User: The target is a DUF255 domain-containing protein from Flammeovirgaceae.

Target sequence: MYSKVCFYIIFLITIACPGFGQSAEILWLDFPQLEDSMRRNPKKVIIKIETDWCKYCKLMDKTTFNDPKIVQILNENYYLIKLDAESKSDIKFLGRNYKFKASGKDVGIHELAEILGRTGGNLEYPTISFLNEKFQPIFNKDGYLNKKDFLKLIITVKDNF

Starting minibinder: DDDATVERFARQFVARLQRKGLLQLRTLRQNFVRFVLETDGPPASLYSRIFQAGRRMVERILQ

The predicted pose of the binder on its target:
């Protein structure tokens, strides 16, 4: 009878897939999804501030953010957002609307990227901005981080903030 | 053993803060992140214990 064979195959497949919690890629959210998720289950937040032309941002995606151990820790312990610092789209976050701030033709910075990423000088890319469970800033790290250093960073923030 | 390791790295953390003039509770966690990134050797499994031991040392110094 096919139903009993189908049951055993499904059972064996579920047992043979021990990596269900080991996603191969990051679950990136948008800001509305972040707010909804935080209401249900408080977690710290990582905001990767980047641009389309940032080669180190893309390198970090291919290397650091593609590492299975890093992906697992990130998806389990953080909510994650990519924020294009040159996005023209309005972003609603925490009851406020943030806009692109033009400074010339085709030149400008998104208001939210400047607020989250600037640390007293020019905004560098990539910048990894950490927020706590109440959306308060914790820590910013600018520049490329390899797997070893990024792993240290996310474990430290997870365990000590 | 782990207790000795925790004590050693907590002392290194606090000594770094003293050298940099950064003995403040307000920025302690941020400075611990910088310490961890710039120091090879502390096992990740001990970061929380190292931080708490360092925090207690800073609290004693500031009281």
């Amino acid at each position: 009878m096919y139903s009993k064979v189908c049951f055993y195959i499904i059972f064996l497949i579920t047992i043979a897939c021990p990596g269900f919690g080991q996603s191969a890629e990051i679950l990136w959210l948008d800001f509305p999804q972040l707010e909804d998720s935080m209401r249900r289950n408080p977690k710290k937040v990582i905001i990767k501030i980047e641009t389309d032309w940032c080669k180190y941002c893309k390198l970090m995606d291919k290397t650091t953010f593609n590492d299975p151990k890093i992906v697992q820790i990130l998806n389990e312990n953080y909510y994650l957002i990519k924020l294009d610092a040159e996005s023209k789209s309005d972003i609603k976050f925490l009851g406020r609307n943030y806009k692109f701030k033009a400074s010339g033709k085709d030149v400008g910075i998104h208001e939210l990227a400047e607020i989250l990423g600037r640390t007293g000088g020019n905004l560098e890319y990539p910048t990894i901005s950490f927020l706590n469970e109440k959306f308060q800033p914790i820590f910013n790290k600018d520049g490329y981080l390899n797997k070893k250093d990024f792993l240290k960073l996310i474990i430290t923030v997870k365990d000590n903030f | 053993d782990d207790d000795a390791t925790v004590e050693r790295f907590a002392r290194q953390f606090v000594a770094r803060l003293q050298r940099k003039g950064l003995l403040q509770l307000r920025t302690l966690r941020q400075n611990f992140v910088r310490f961890v990134l710039e120091t090879d050797g502390p096992p990740a499994s001990l970061y929380s214990r190292i931080f708490q031991a360092g925090r207690r040392m800073v609290e004693r110094i500031l009281q």

Model: Every structure and binding outcome here comes from computation, with nothing measured.

User: What does Q30N do? In the binder's second helix, Gln30 hydrogen-bonds to the backbone of target Ile138 and rests against Phe139.

Model: It is predicted to diminish binding, and the complex can no longer be modelled reliably. Asparagine keeps the amide but is one carbon shorter, so it may not reach the target's strand. The starting design remains the current lead.

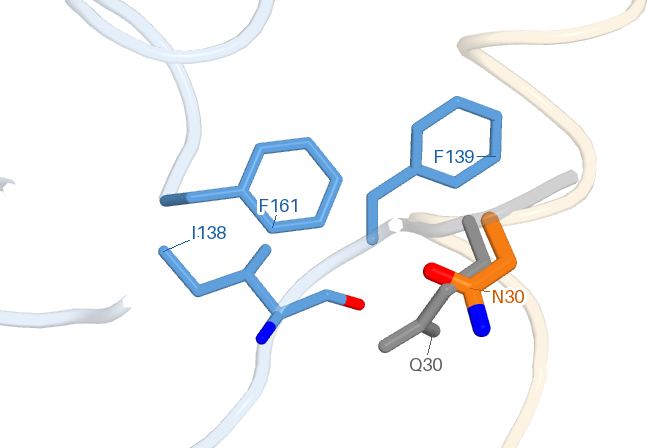
Q30N near target Ile138, Phe139 and Phe161, with the old side chain gray, the new one orange and target residues blue. The close-ups each come from a single predicted structure, whose polar contacts are dashed; the text goes by what most predictions agree on, which may be fewer bonds.

User: And Y47H, in the binder's third helix? Tyr47 lies against target Ile155 and Thr156.

Model: This candidate is predicted to bind worse, with no dependable placement on the target. Histidine's smaller ring probably cannot fill the space tyrosine occupies along the target's helix.

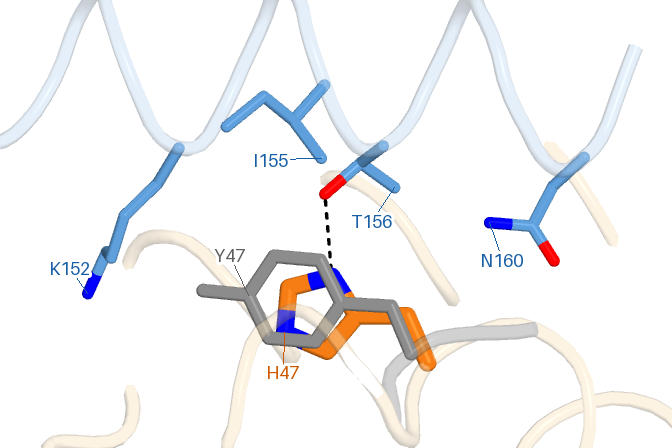
Y47H beside target Lys152, Ile155, Thr156 and Asn160.

User: Val36, in the binder's second helix, touches target Lys152. How does V36L fare?

Model: The substitution is predicted to diminish binding, and the binder's position becomes uncertain. Leucine is also hydrophobic but extends farther, which suggests there is little spare room here.

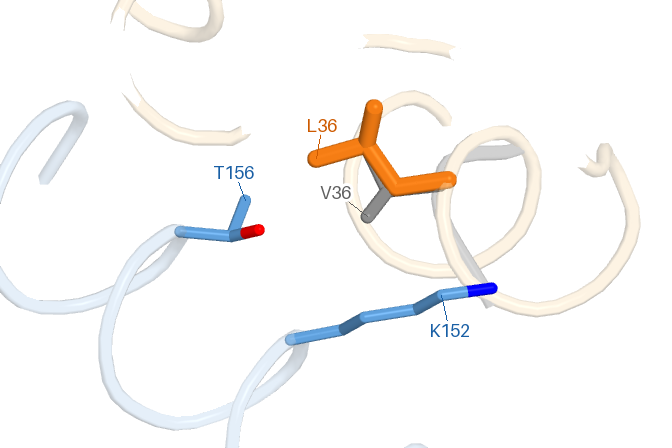
V36L laid onto the earlier design's pose, near target Lys152 and Thr156.

User: What about R29Q? Arg29, on the same binder helix, hydrogen-bonds to the backbone of target Asn160 and leans on Phe161.

Model: The candidate is predicted to bind worse and yields no trustworthy complex. Glutamine can still donate hydrogen bonds, but it gives up length and positive charge, either of which could matter near the end of the target's chain.

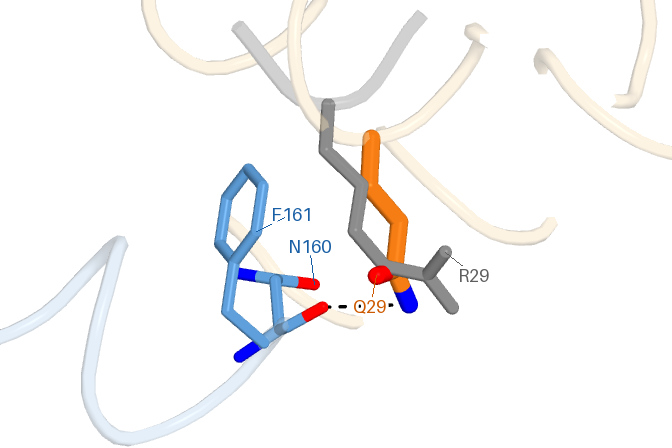
R29Q next to target Asn160 and Phe161.

User: What if V36E replaces the binder valine that rests on target Lys152?

Model: That is predicted to diminish binding, leaving the docking unresolved. Glutamate could in principle pair with lysine, but the site seems to prefer a compact nonpolar group to a longer, charged one.

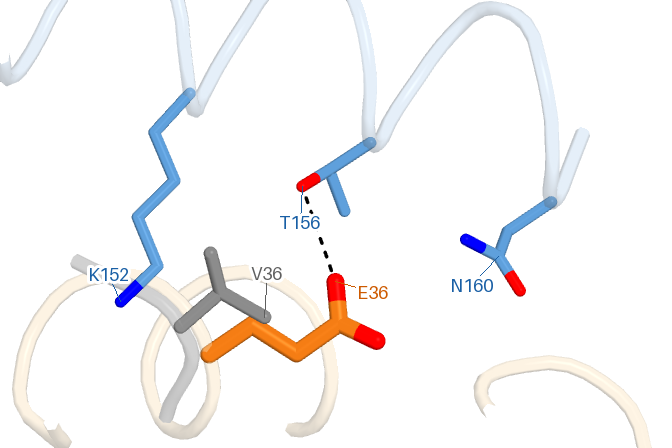
V36E with target Lys152, Thr156 and Asn160.

User: Ser48, in the binder's third helix, only grazes target Asp159 and Asn160. What happens with S48F?

Model: It is predicted to bind worse, and no convincing arrangement of the chains emerges. A bulky, oily ring may crowd these polar residues, where little serine fits easily.

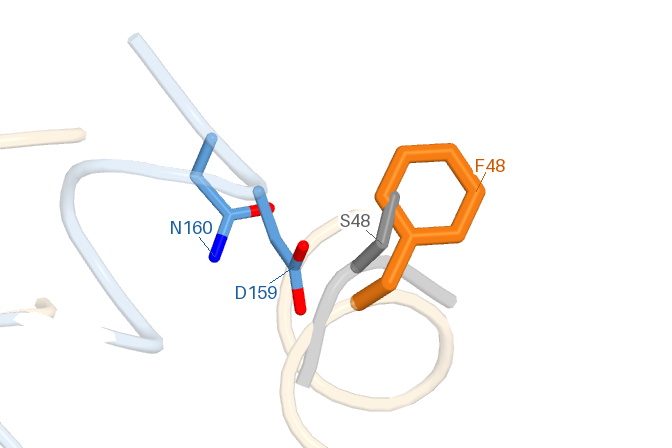
S48F facing target Asp159 and Asn160.

User: How about R29Y, at the binder arginine that meets the backbone of target Asn160 and the ring of Phe161?

Model: Tyrosine is predicted to diminish binding, and the modelled interface is too uncertain to read. Aromatic stacking is conceivable, but this substitution, like glutamine, removes a long, flexible, positive side chain that the site may need.

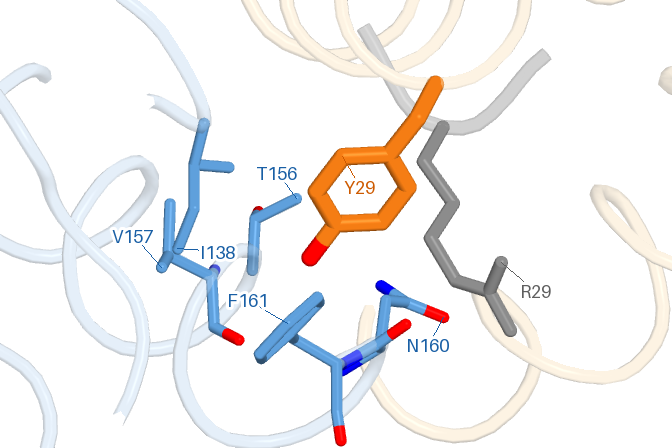
R29Y among target Ile138, Thr156, Val157, Asn160 and Phe161.

User: Leu37, late in the binder's second helix, nestles among target Lys141, Asp149 and Leu153. What does L37H do?

Model: This candidate is predicted to bind worse and has no well-defined bound position. Leucine probably suits Leu153 and the nonpolar stretches of its charged neighbors better than a flat, polar ring does. The current lead is still the starting design.

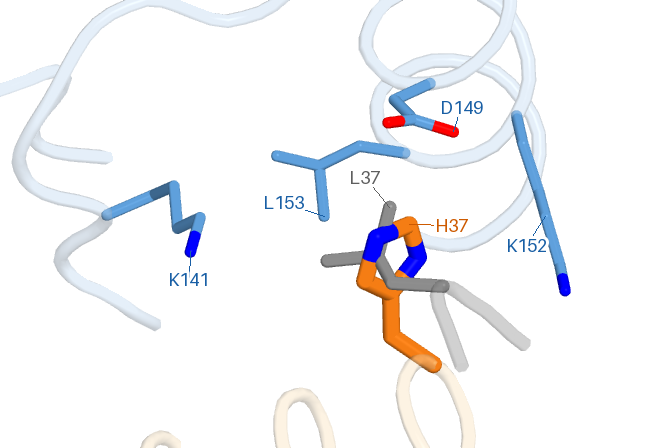
L37H amid target Lys141, Asp149, Lys152 and Leu153.

User: And R26E? Arg26 sits in a binder loop and makes no lasting contact with the target.

Model: It is predicted to boost binding greatly and becomes the current lead. Glu26 also stays clear of the target, while binder Gln30 gains contact with target Phe161. That alone hardly explains so large a gain. Reversing the charge may ease repulsion within the arginine-rich binder and help settle the start of its second helix.

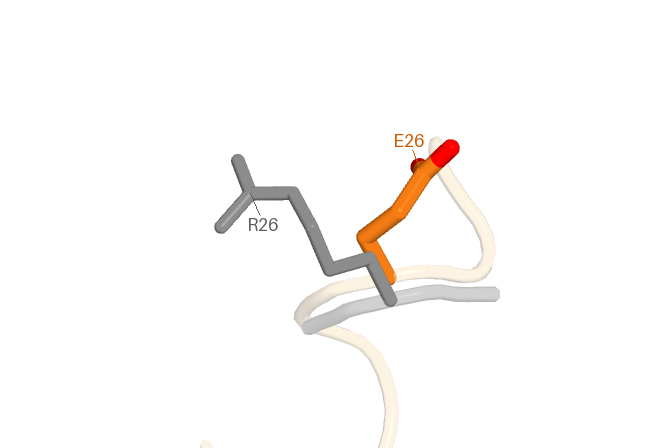
R26E, with no target residue close enough to be drawn.

User: With Glu26 in place, what does F51M do? Phe51, in the binder's third helix, just brushes target Asn160.

Model: The candidate is predicted to bind better, so the current lead now carries R26E+F51M. Met51 settles against Asn160, probably because its flexible chain can follow a surface that the rigid ring only skims.

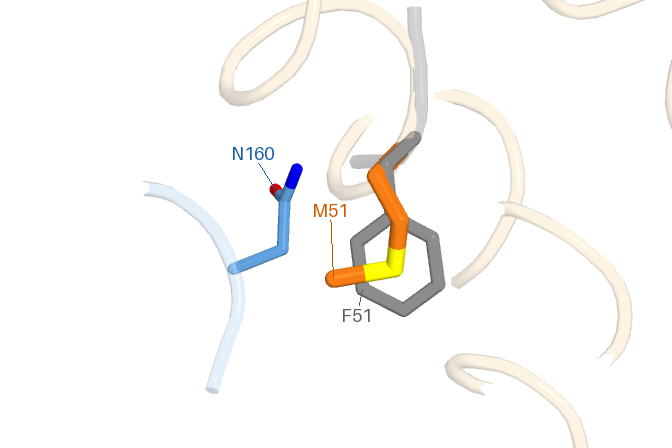
F51M alongside target Asn160.

User: What about Q30R? Binder Gln30 now touches target Phe139 and Phe161, besides hydrogen-bonding to the Ile138 backbone.

Model: It is predicted to diminish binding sharply. Arg30 keeps Phe139 but loses both the hydrogen bond and Phe161. Elsewhere, binder Arg29 regains a bond to the target's Asn160 backbone that is absent in the current lead, and the Val36 backbone bonds to target Lys152, but these do not compensate. With asparagine also disfavored, the site seems to need glutamine's particular reach and amide.

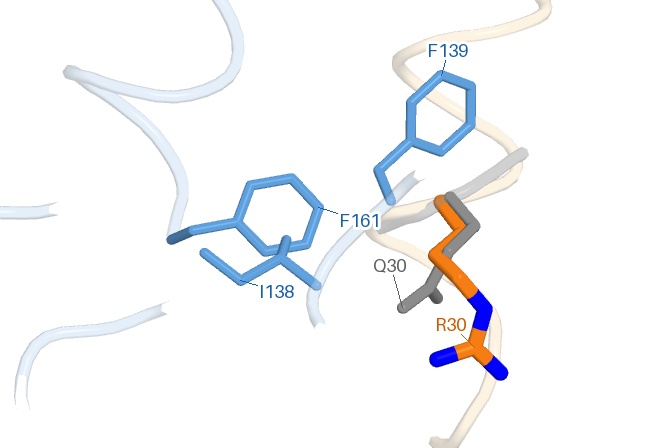
Q30R near target Ile138, Phe139 and Phe161.

User: How does L37D fare, at the binder leucine lodged among target Lys141, Asp149 and Leu153?

Model: It is predicted to bind far worse, without a credible docked structure. Aspartate might attract Lys141, but it removes hydrophobic bulk and brings a negative charge close to Asp149. As with histidine, a polar group appears to be a poor replacement.

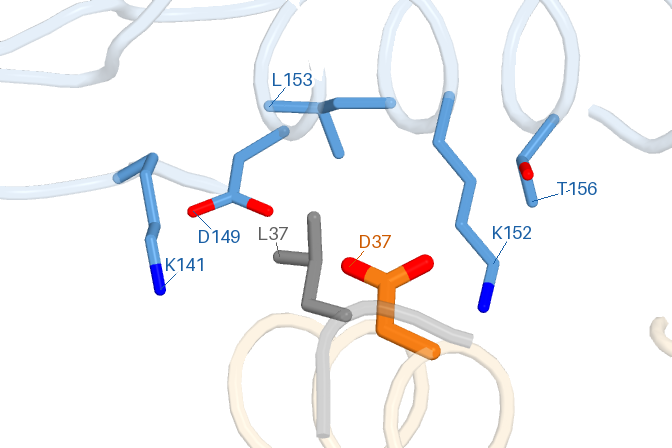
L37D surrounded by target Lys141, Asp149, Lys152, Leu153 and Thr156.

User: Phe32, in the binder's second helix, sits against target Thr156 and Asn160. What does F32L do?

Model: The substitution is predicted to diminish binding. Leu32 touches the same residues, and new hydrogen bonds link the binder's Val36 backbone to target Lys152 and binder Ser48 to target Asn160. However, binder Val36, Leu37 and Tyr47 lose their packing against target Lys152, Leu153 and Ile155, respectively. The larger ring may hold both binder helices in position for those contacts.

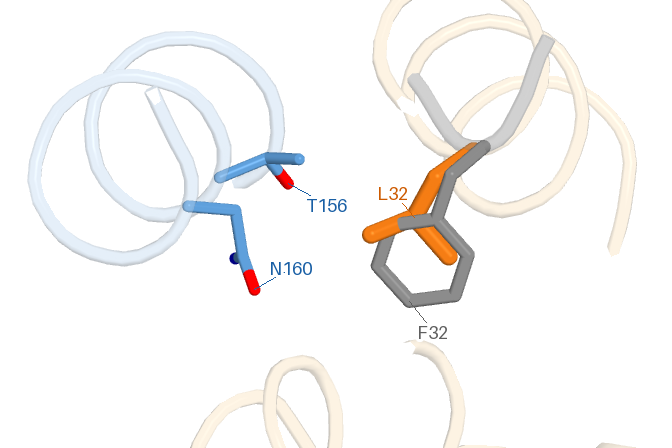
F32L against target Thr156 and Asn160.

User: And V36R, where the binder's valine lies on target Lys152?

Model: This candidate is predicted to bind much worse, and where it would sit is unclear. Arginine puts a positive charge beside lysine, but since leucine and glutamate also lose ground, excess length is the likelier common cause.

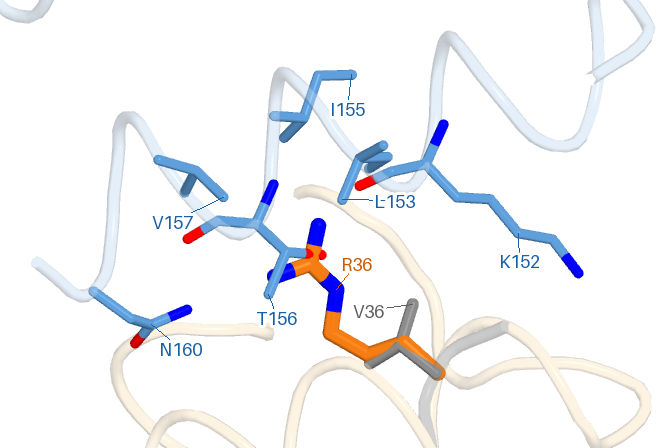
V36R laid onto the earlier design's pose, near target Lys152, Leu153, Ile155, Thr156, Val157 and Asn160.

User: What happens with Q30E? The binder's glutamine bonds to the target's Ile138 backbone and contacts Phe139 and Phe161.

Model: It is predicted to bind worse, and Glu30 retains only Phe139. Glutamate has nearly glutamine's shape but lacks the amide NH₂, so it cannot donate to a backbone carbonyl. That plausibly explains the missing bond. The current lead stays at R26E+F51M.

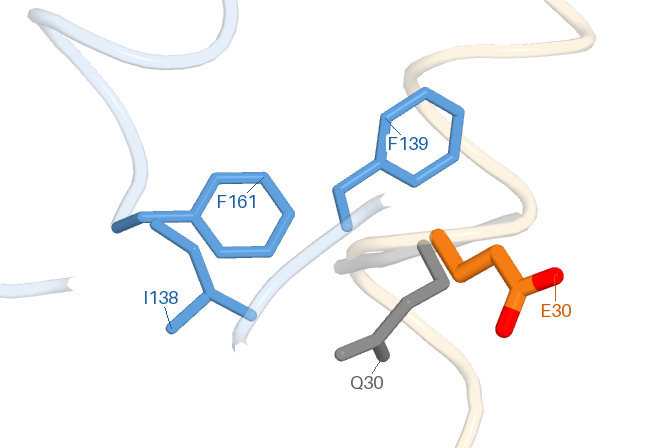
Q30E beside target Ile138, Phe139 and Phe161.

User: Pro42 lies in the loop between the binder's second and third helices, with no persistent target contact. What about P42I?

Model: It is predicted to boost binding, making R26E+F51M+P42I the current lead. Ile42 does not engage the target either, but the backbones of binder Val36 and Thr39 now hydrogen-bond to target Lys152. Removing proline's constraint may let the loop and the end of the helix adjust around that lysine.

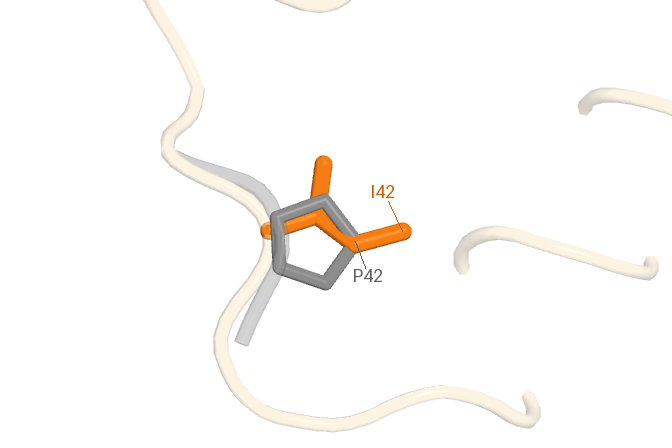
P42I, with no target residue near enough to show.

User: How does Y47F do, given that binder Tyr47 rests on target Ile155 and Thr156?

Model: It is predicted to diminish binding substantially. Phe47 touches the same residues, so the contacts do not explain the drop. Both phenylalanine and histidine lack tyrosine's hydroxyl, which suggests that group matters, although no hydrogen-bond partner on the target is evident.

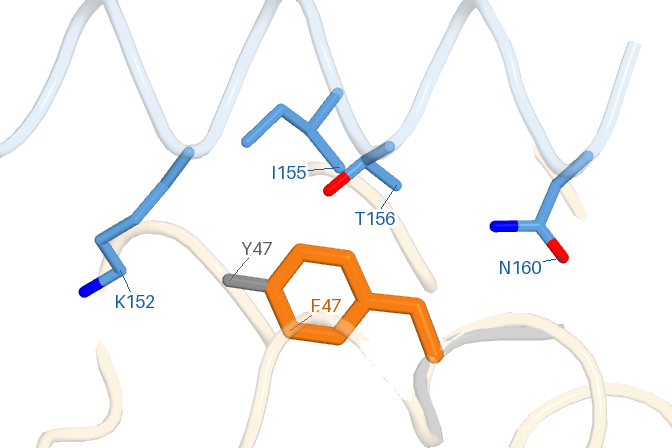
Y47F with target Lys152, Ile155, Thr156 and Asn160.

User: In the current lead, binder Arg29 simply leans on target Phe161. What does R29K do?

Model: It is predicted to leave binding about the same, so Arg29 stays. Lys29 keeps Phe161, adds contact with target Asn160 and hydrogen-bonds to its backbone, without a net gain. Set against glutamine and tyrosine in the starting design, this suggests that a long, positive side chain is what counts.

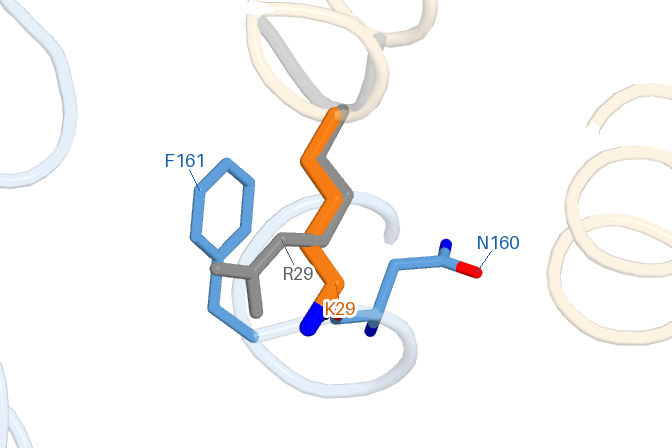
R29K next to target Asn160 and Phe161.

User: What about L37H on the current lead, where binder Leu37 still contacts target Lys141, Asp149 and Leu153?

Model: The candidate is predicted to bind far worse, and again the complex cannot be placed with any certainty. The substitutions elsewhere do not appear to relax this site's preference for a hydrophobic side chain.

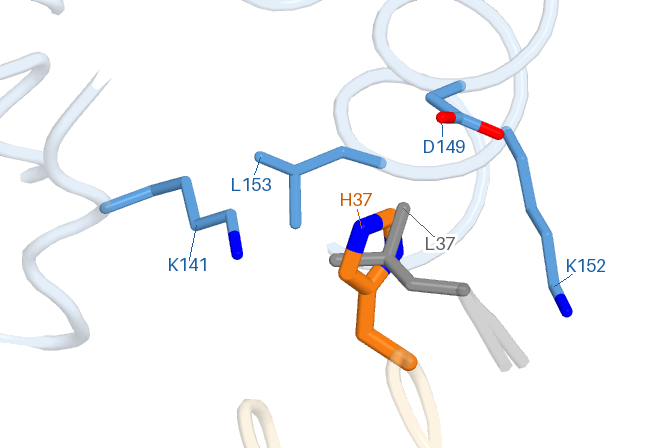
L37H in the current lead, among target Lys141, Asp149, Lys152 and Leu153.

User: Which design comes out best overall?

Model: The one carrying R26E+F51M+P42I. It is predicted to bind far better than the starting design, and its interface is modelled with confidence.

Final sequence: DDDATVERFARQFVARLQRKGLLQLETLRQNFVRFVLETDGIPASLYSRIMQAGRRMVERILQ

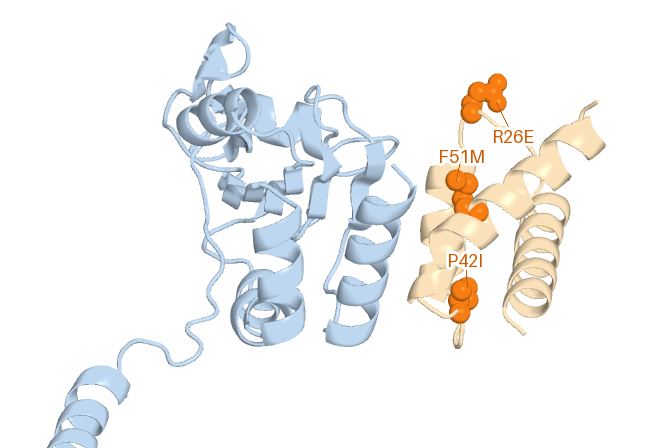
The whole final complex, with the target pale blue, the binder pale orange and the side chains that differ from the start as orange spheres.

User: What does this target want from a binder?

Model: The predictions favor a helix laid across the target's strand residues Ile138, Phe139 and Lys141, its helical stretch from Lys148 to Asn160, and Phe161. On that binder helix, they favor arginine or lysine at 29, glutamine at 30 to bond with the Ile138 backbone, phenylalanine at 32, compact valine at 36 and hydrophobic leucine at 37. Binder Val33 and Arg34 also cover target Phe139, and binder Asp40 forms salt bridges with target Lys148 and Lys152, though no candidate tests those positions.

On the binder's third helix, the predictions favor tyrosine at 47, small serine at 48 and flexible methionine at 51. The loops matter too: Glu26 and Ile42 each improve predicted binding without steadily touching the target.

The changes to avoid are uncharged residues at 29, a shorter or charged side chain at 30, a smaller one at 32, longer ones at 36, polar ones at 37, loss of the hydroxyl at 47 and a bulky ring at 48. Extra hydrogen bonds are no guarantee of better predicted binding, especially when existing packing is lost.